# Tuning a helical minibinder against ribosomal protein bS6

The target is the small ribosomal subunit protein bS6 from Candidatus Paceibacterota: MSLKILPKKEIRAYELTLLLPANLTSDELETARGELRELLKKHQATITEEADWGRKYLAYTIKHTGTRHNEANYLHWIVSTAPKQIAKLEFELHNAPRVIRHLLVVAEPKKNPAPTPTEEKQAV

The starting binder has 93 residues: SEERERIRRIMEKYAARLEEAAAKLEEGDEEAEEAIRSIAREALNEVKKMRRVSRSRELRLFLAEFILTMEIMGEHGSSRTIVRYFRYFLRNV

Computed backbone of the complex, before any changes:
């Protein structure tokens, strides 16, 4: 049983990794960035940091929309939005034609130190 | 499945070591950054071996995504980013 008298707005930070096709020209890459910024804005997501990690050879071939990709342009953004927007954002990113892959990971500030269980951890 | 559980246990082992190093990083231990990167490389090497012998298509794709992502995070990401993405993959194994 949960009593919810008032709507509660919660904003959290996420790390968003985006893989875009390697064969995009500089202009096409900028267009793709703009489209992604608008997508994030549509979901009340604020980009607080943008990084372009460049074109990278992939450890395996990714097949996306009938095209094989051995290389990708990597973007790494820090995004703030309400957690309720994440499912919708994930869905739209999954369906974005220029996005080969995305990873959306919570970027939580550290609240409690991790325990140090290494000496008592199970063997693997 | 037995293979999935073995992967989880291996990742949990490395995660415990990563969390210990991350705590030292927050305490200002300068060696913790290299420790995090070293532990992540060890985990990556072990996962590569597991992927080569995995017969599960679903698991092979998960491990491939882990390998791809962690290589990039090791190359361009901060030590904290490495720990964050490792946690993400452990949660989703």
């Amino acid at each position: 049983m949960s009593l919810k008298i008032l709507p509660k707005k919660e904003i959290r930070a996420y790390e968003l990794t985006l893989l875009l096709p390697a064969n995009l020209t500089s202009d096409e890459l900028e267009t793709a960035r703009g489209e992604l910024r608008e997508l994030l804005k549509k979901h009340q997501a604020t980009i607080t940091e943008e990084a372009d990690w460049g074109r990278k050879y992939l450890a395996y071939t990714i097949k996306h929309t009938g095209t094989r990709h051995n290389e990708a342009n990597y973007l790494h953004w820090i995004v703030s939005t309400a957690p309720k927007q994440i499912a919708k954002l994930e869905f739209e990113l999954h369906n974005a034609p220029r996005v080969i892959r995305h990873l959306l990971v919570v970027a939580e500030p550290k609240k409690n130190p991790a325990p140090t269980p290494t000496e008592e951890k199970q063997a693997v | 499945s037995e293979e999935r559980e073995r992967i989880r246990r291996i990742m949990e082992k490395y995660a415990a070591r990563l969390e210990e190093a991350a705590a030292k990083l927050e305490e200002g231990d300068e060696e913790a950054e290299e420790a995090i990167r070293s532990i992540a490389r060890e985990a990556l090497n072990e996962v590569k071996k597991m992927r080569r012998v995995s017969r599960s298509r679903e698991l092979r794709l998960f491990l491939a995504e882990f390998i791809l992502t962690m290589e990039i995070m090791g190359e361009h990401g901060s030590s904290r980013t490495i720990v964050r993405y490792f946690r993400y993959f452990l949660r989703n194994v």

The binder lays helices 3 and 4 across the target's β-sheet. There the target offers hydrophobic and aromatic side chains (W53, Y74, L103, V105) among charged ones (E15, K56, R101). Target loops flank the site, with L58 and Y60 in one and A107 to K111 in another.

Every structure and outcome here is a computed prediction, not an experimental measurement. Mutations are always in the binder, and each mutant is compared with the working design, the best one so far.

## 1. What does E26W/Y85M do?

Result: The mutant ranks worse than the start and cannot be placed reliably. In helix 1, E26 lay against target K110. In helix 4, Y85 touched target E15, L103 and V105 and hydrogen-bonded to T17. Either replacement could be responsible.

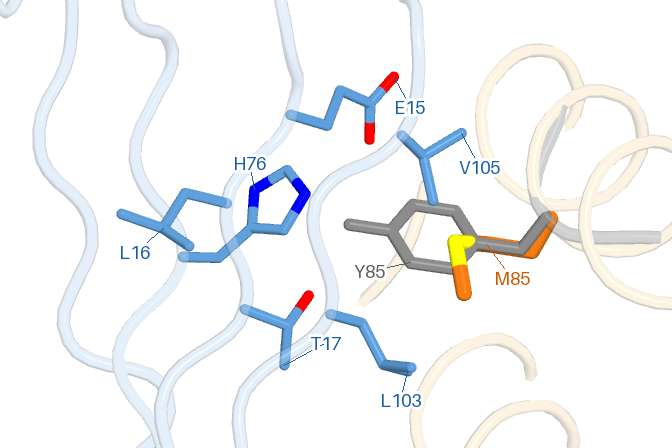
Y85M overlaid on the earlier pose near target E15, T17, L103 and V105, with the old side chain gray, the new one orange and the target blue. Dashes in these pictures mark polar contacts in a single prediction; the description keeps to bonds found in a majority of the models.

## 2. How does G77D/R84E fare?

Result: Predicted binding is weaker, and the pose is uncertain. R84 in helix 4 formed a salt bridge with target E15, which a glutamate would probably repel. G77D also adds charge to a loop that grazed target W53.

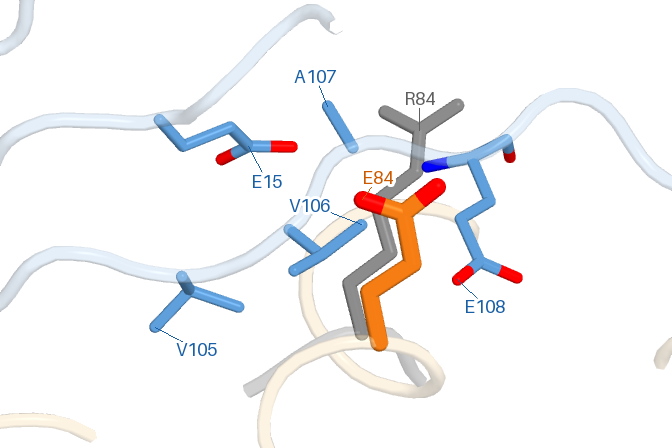
R84E overlaid on the earlier pose near target E15, A107 and E108.

## 3. What happens with E20D/E65R?

Result: This pair ranks worse, with no dependable pose. E20 in helix 1 had no consistent target contact, whereas E65 in helix 3 hydrogen-bonded to target Y60 and paired with R101. Setting arginine against arginine is the likelier problem.

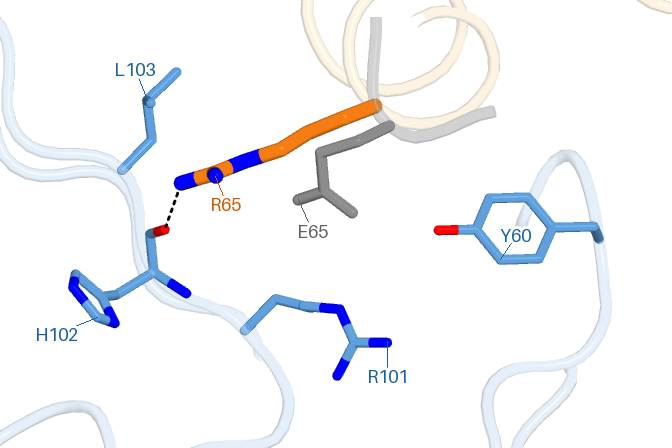
E65R with target Y60, R101 and L103.

## 4. What about R9Q/E75T?

Result: Predicted binding weakens, and the placement is unclear. Threonine cannot reproduce the salt bridge from E75 in helix 3 to target K56. R9 in helix 1 made no lasting contact, though an indirect effect remains possible.

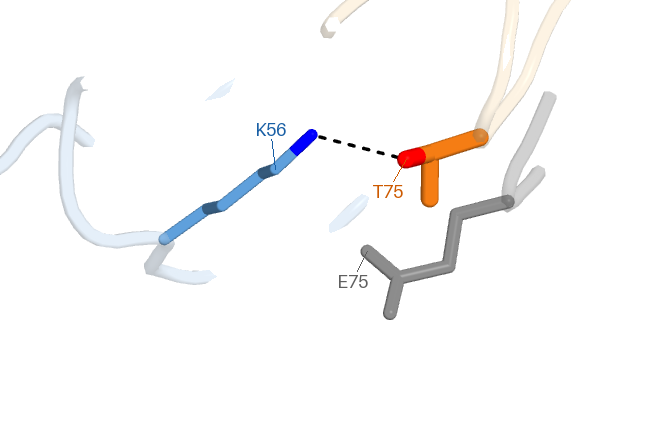
E75T with target K56.

## 5. How does R9K/E26Q/G77F compare?

Result: It ranks worse and lacks a convincing pose, so the start remains the working design. R9K keeps its charge, E26Q neutralizes a neighbor of target K110, and G77F puts a ring near target W53. Losing glycine's loop flexibility may matter, but nothing isolates it.

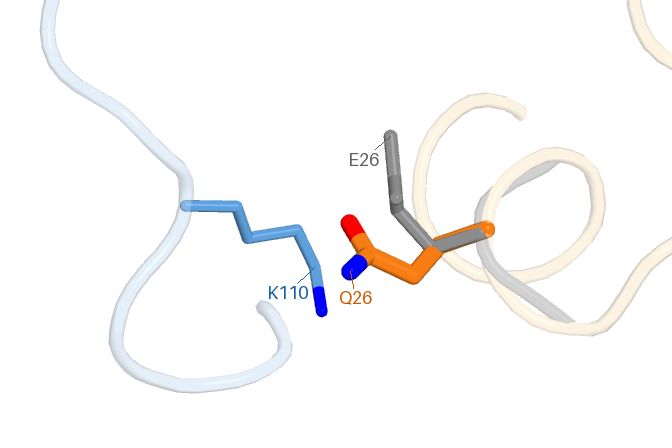
E26Q overlaid on the earlier pose beside target K110.

## 6. What does L61E/E65D/T81S do?

Result: Predicted binding is stronger, and this becomes the working design. In helix 3, E61 reaches target Y60, which leucine did not steadily touch. The shorter D65 keeps its hydrogen bond to Y60 and salt bridge to target R101.

In helix 4, S81 retains threonine's hydrogen bond to target E15, and the unchanged R84 gains a salt bridge with target E108. The credit cannot be divided among the mutations.

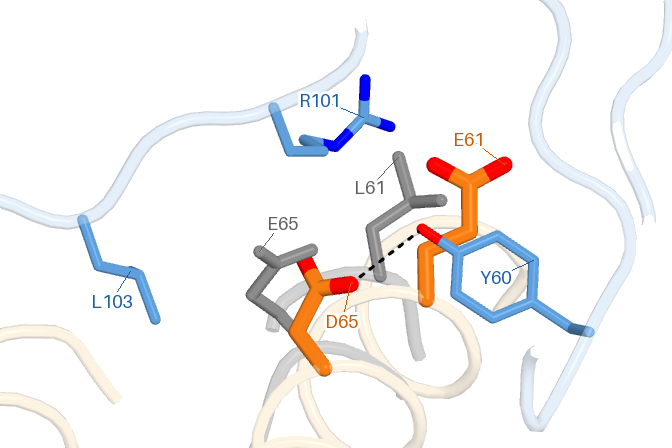
E65D and L61E with target Y60, R101 and L103.

## 7. How does D65N/E75I/F89N fare?

Result: The mutant ranks far worse, with an unresolved pose. It removes the charges that paired with target R101 and K56, and trades the helix 4 phenylalanine on target L103 for a small polar group. These losses may add up.

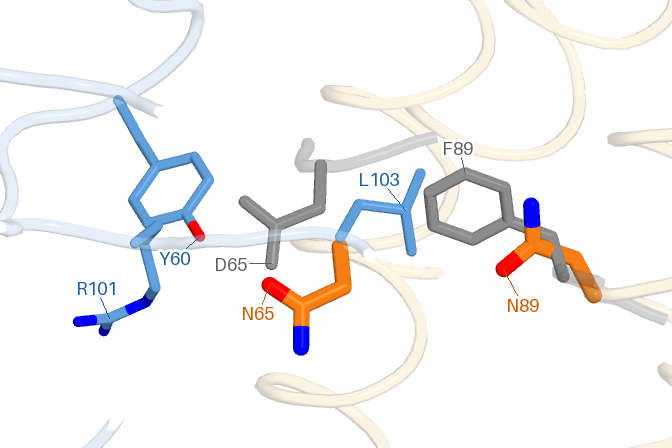
D65N and F89N with target Y60, R101 and L103.

## 8. What happens with R84Y/Y88P?

Result: Predicted binding is much weaker, and no reliable pose emerges. Tyrosine cannot supply R84's salt bridges to target E15 and E108. Proline removes the ring that covered target L103 and V105, and may distort helix 4.

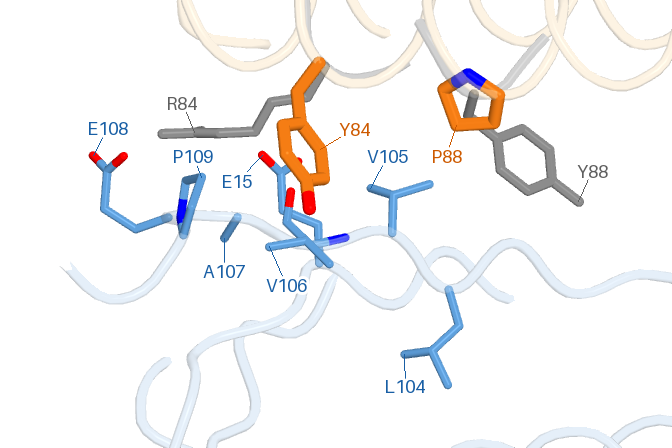
R84Y and Y88P overlaid on the earlier pose near target E15, V105, A107 and E108.

## 9. What about R84N/Y85H?

Result: This pair ranks far better and is carried forward. N84 gives up arginine's salt bridges and its hydrogen bond to the target's A107 backbone. It still touches A107, and now hydrogen-bonds to target E15 and the E108 backbone. H85 stays against target E15 and V105 but loses tyrosine's contacts with T17 and L103.

Smaller polar side chains may let helix 4 settle more comfortably around E15, although neither mutation is tested alone.

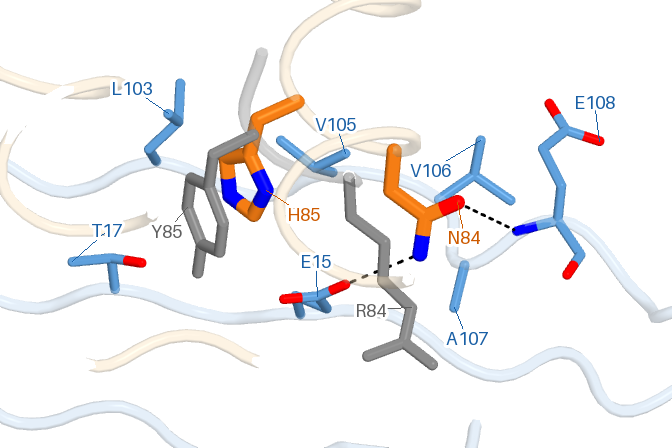
Y85H and R84N with target E15, V105, A107 and E108.

## 10. How does R51F/E71I compare?

Result: It ranks far worse, and the binder's position becomes uncertain. R51 in helix 2 rested against target Y60, while E71 in helix 3 only brushed target A59. Both charges become hydrophobic groups, which may suit this edge of the site poorly.

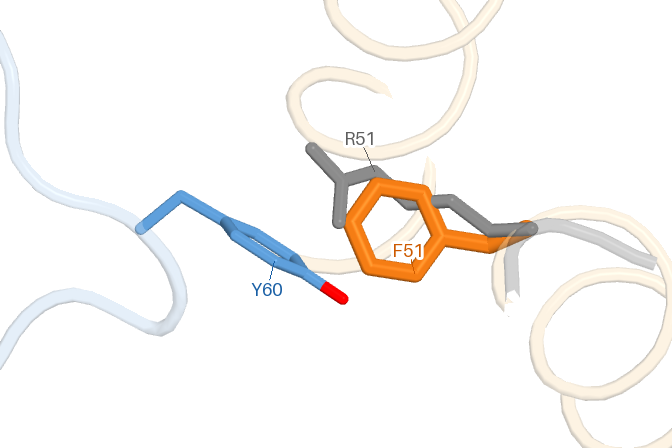
R51F overlaid on the earlier pose beside target Y60.

## 11. What does R51W/N84I do?

Result: Predicted binding falls sharply, leaving no trustworthy pose. Tryptophan brings a bulky ring to the position beside target Y60. Isoleucine's side chain cannot make the hydrogen bonds N84 offered target E15 and E108, a plausible part of the loss.

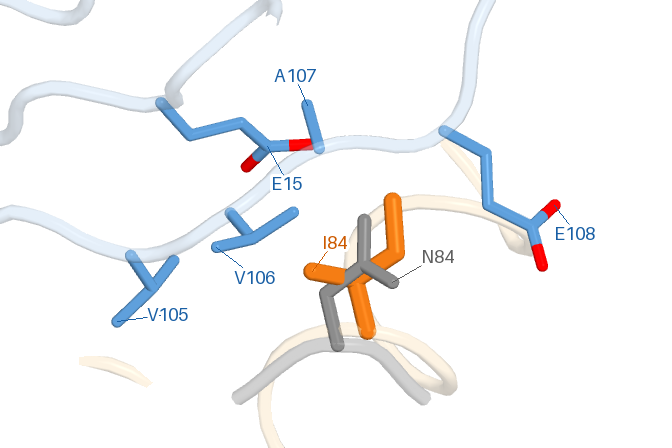
N84I with target E15, A107 and E108.

## 12. How does L68W/I72M fare?

Result: The ranking is about the same, so the working design stays. In helix 3, W68 exchanges leucine's contacts with target L58 and I62 for T17, L19, Y74, R101 and L103. M72 meets target W53, K56 and Y74, as isoleucine did. Broader contact brings no evident gain.

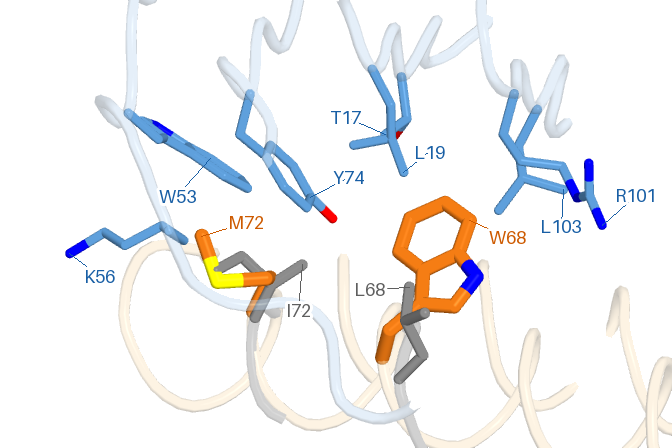
L68W and I72M with target T17, L19, W53, K56, Y74, R101 and L103.

## 13. What happens with E26K/R87E/Y88L?

Result: Predicted binding is essentially unchanged, and the mutant is set aside. K26 leaves target K110 and just grazes E108. In helix 4, E87 loses arginine's contact with target E108, while L88 still covers target L103 and V105, suggesting that a ring is optional there.

Elsewhere, binder E61 gains contact with target Y60 as A64 loses it, and N84 trades target A107 for a hydrogen bond to the V106 backbone. The E75 salt bridge to target K56 also disappears, so it may be dispensable.

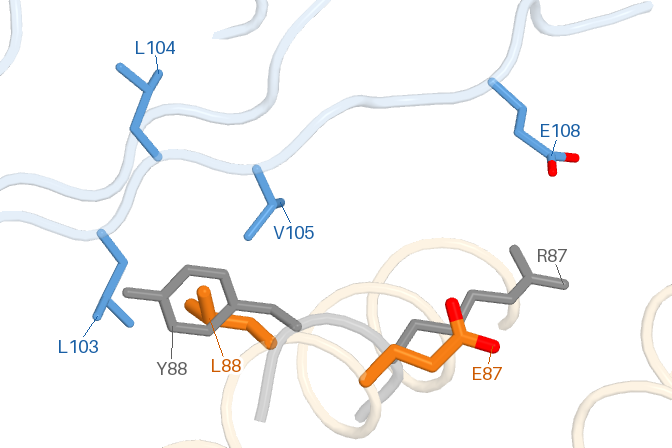
Y88L and R87E with target L103, V105 and E108.

## 14. What about D65E/H76I/R87H?

Result: The mutant ranks far worse. E65 keeps the charge but hardly reaches target R101, losing the salt bridge. At the end of helix 3, I76 still touches target W53 but lacks histidine's hydrogen bond to K56. H87 loses contact with target E108.

The changes at 65 and 76 are the likelier causes, since mutant 13 tolerates losing the contact at 87.

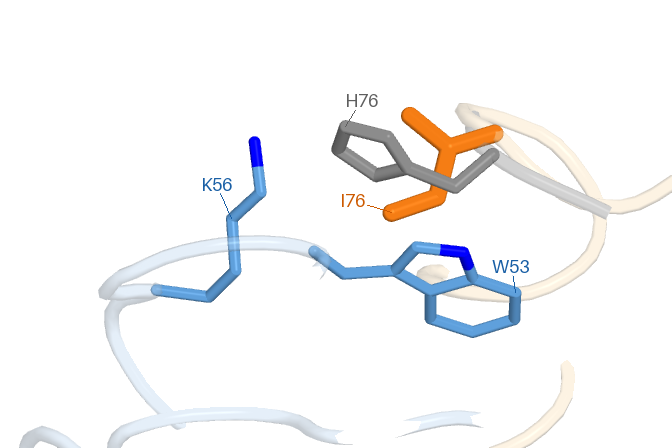
H76I with target W53 and K56.

## 15. How does E26A/R51A/E75R compare?

Result: Predicted binding is far weaker, and the pose is undefined. The alanines strip away side chains that met target K110 and Y60. E75R puts a positive charge opposite target K56, probably turning attraction into repulsion.

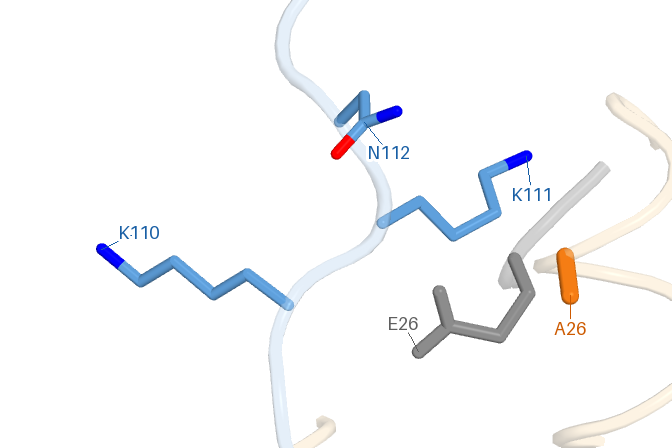
E26A with target K110, K111 and N112.

## 16. What does L68N/I72P do?

Result: It ranks better and becomes the working design. N68 keeps contact with target L58, lets go of I62 and hydrogen-bonds to the backbone of target A59 and Y60. Its own backbone hydrogen-bonds to target Y74. An amide can satisfy loop backbone groups that leucine cannot, which may explain the gain.

Proline often disrupts helices, yet P72 preserves the contacts with target W53, K56 and Y74. Its separate contribution is unknown.

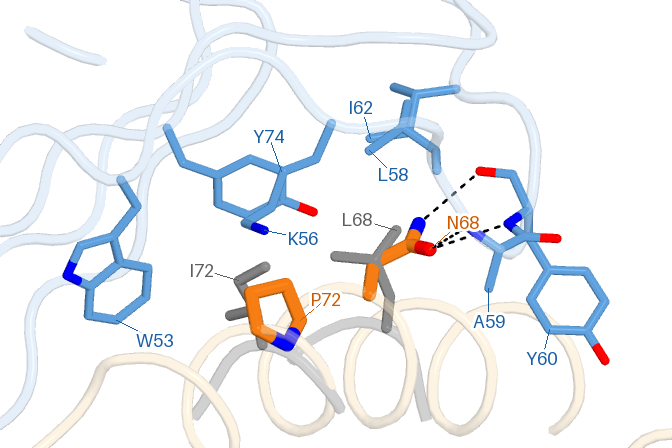
L68N and I72P with target W53, K56, L58, A59, Y60 and Y74.

## 17. How does E26Q/R80N fare?

Result: The ranking holds about level, and neither mutation is kept. Q26 loses steady contact with target K110. In helix 4, N80 removes a positive charge close to that same lysine and only skims target E15. Relief from repulsion might offset the lost contacts, or both may matter little.

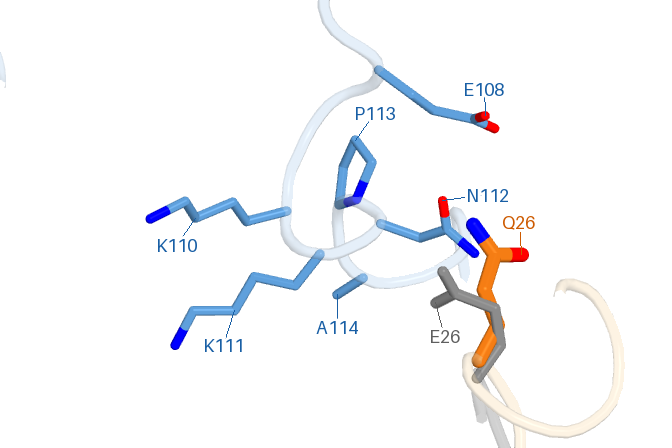
E26Q with target E108, K110 and K111.

## 18. What happens with R51H/I67L?

Result: Predicted binding stays about the same, so the working design stands. H51 keeps contact with target Y60 and adds a hydrogen bond to it. In helix 3, L67 leans on Y60 as isoleucine did. The extra bond brings no visible benefit.

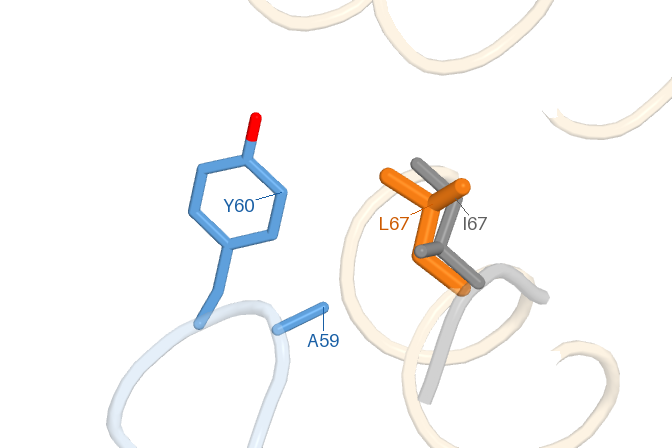
I67L with target A59 and Y60.

## The final design

The best design is mutant 16, which carries L61E/E65D/L68N/I72P/T81S/R84N/Y85H. It ranks far better than the start, and its interface is predicted with confidence.

Its sequence is: SEERERIRRIMEKYAARLEEAAAKLEEGDEEAEEAIRSIAREALNEVKKMRRVSRSRELREFLADFINTMEPMGEHGSSRSIVNHFRYFLRNV

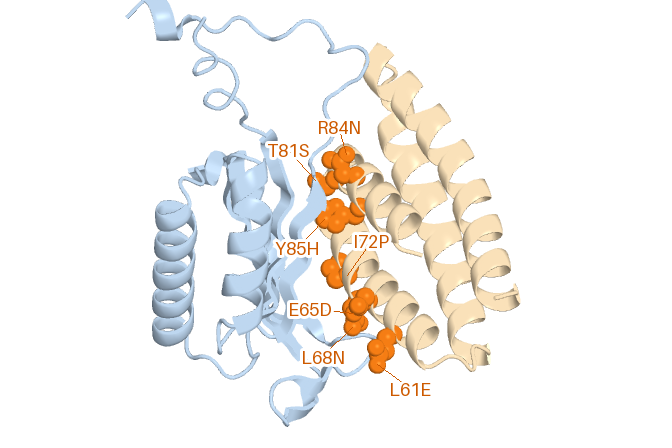
The final complex, with the target pale blue, the binder pale orange and the side chains that differ from the start as orange spheres.

## What this target wants

Helices 3 and 4 carry the interface, and the predictions favor compact polar side chains beside nonpolar packing. Because mutations come in groups, each single-position preference is an inference.

On helix 3, they favor aspartate at 65 facing target R101, and asparagine at 68 to hydrogen-bond with the target's A59 and Y60 backbone. Position 72 suits a nonpolar group against target W53 and Y74, whether proline, isoleucine or methionine. E75 and H76 provide polar partners for target K56.

On helix 4, the favored set around target E15 is S81, N84 and H85. Target L103 and V105 call for hydrophobic cover, supplied by tyrosine or leucine at 88, with F89 also on L103. On helix 2, arginine or histidine at 51 suits target Y60, while helix 1 tolerates glutamine or lysine at 26 in some combinations.

The predictions discourage positive charge at 65 or 75, acidic or bulky hydrophobic residues at 84, and proline at 88. Mutants that replace G77, or put phenylalanine, tryptophan or alanine at 51, also rank worse. Extra contacts alone do not reliably strengthen predicted binding.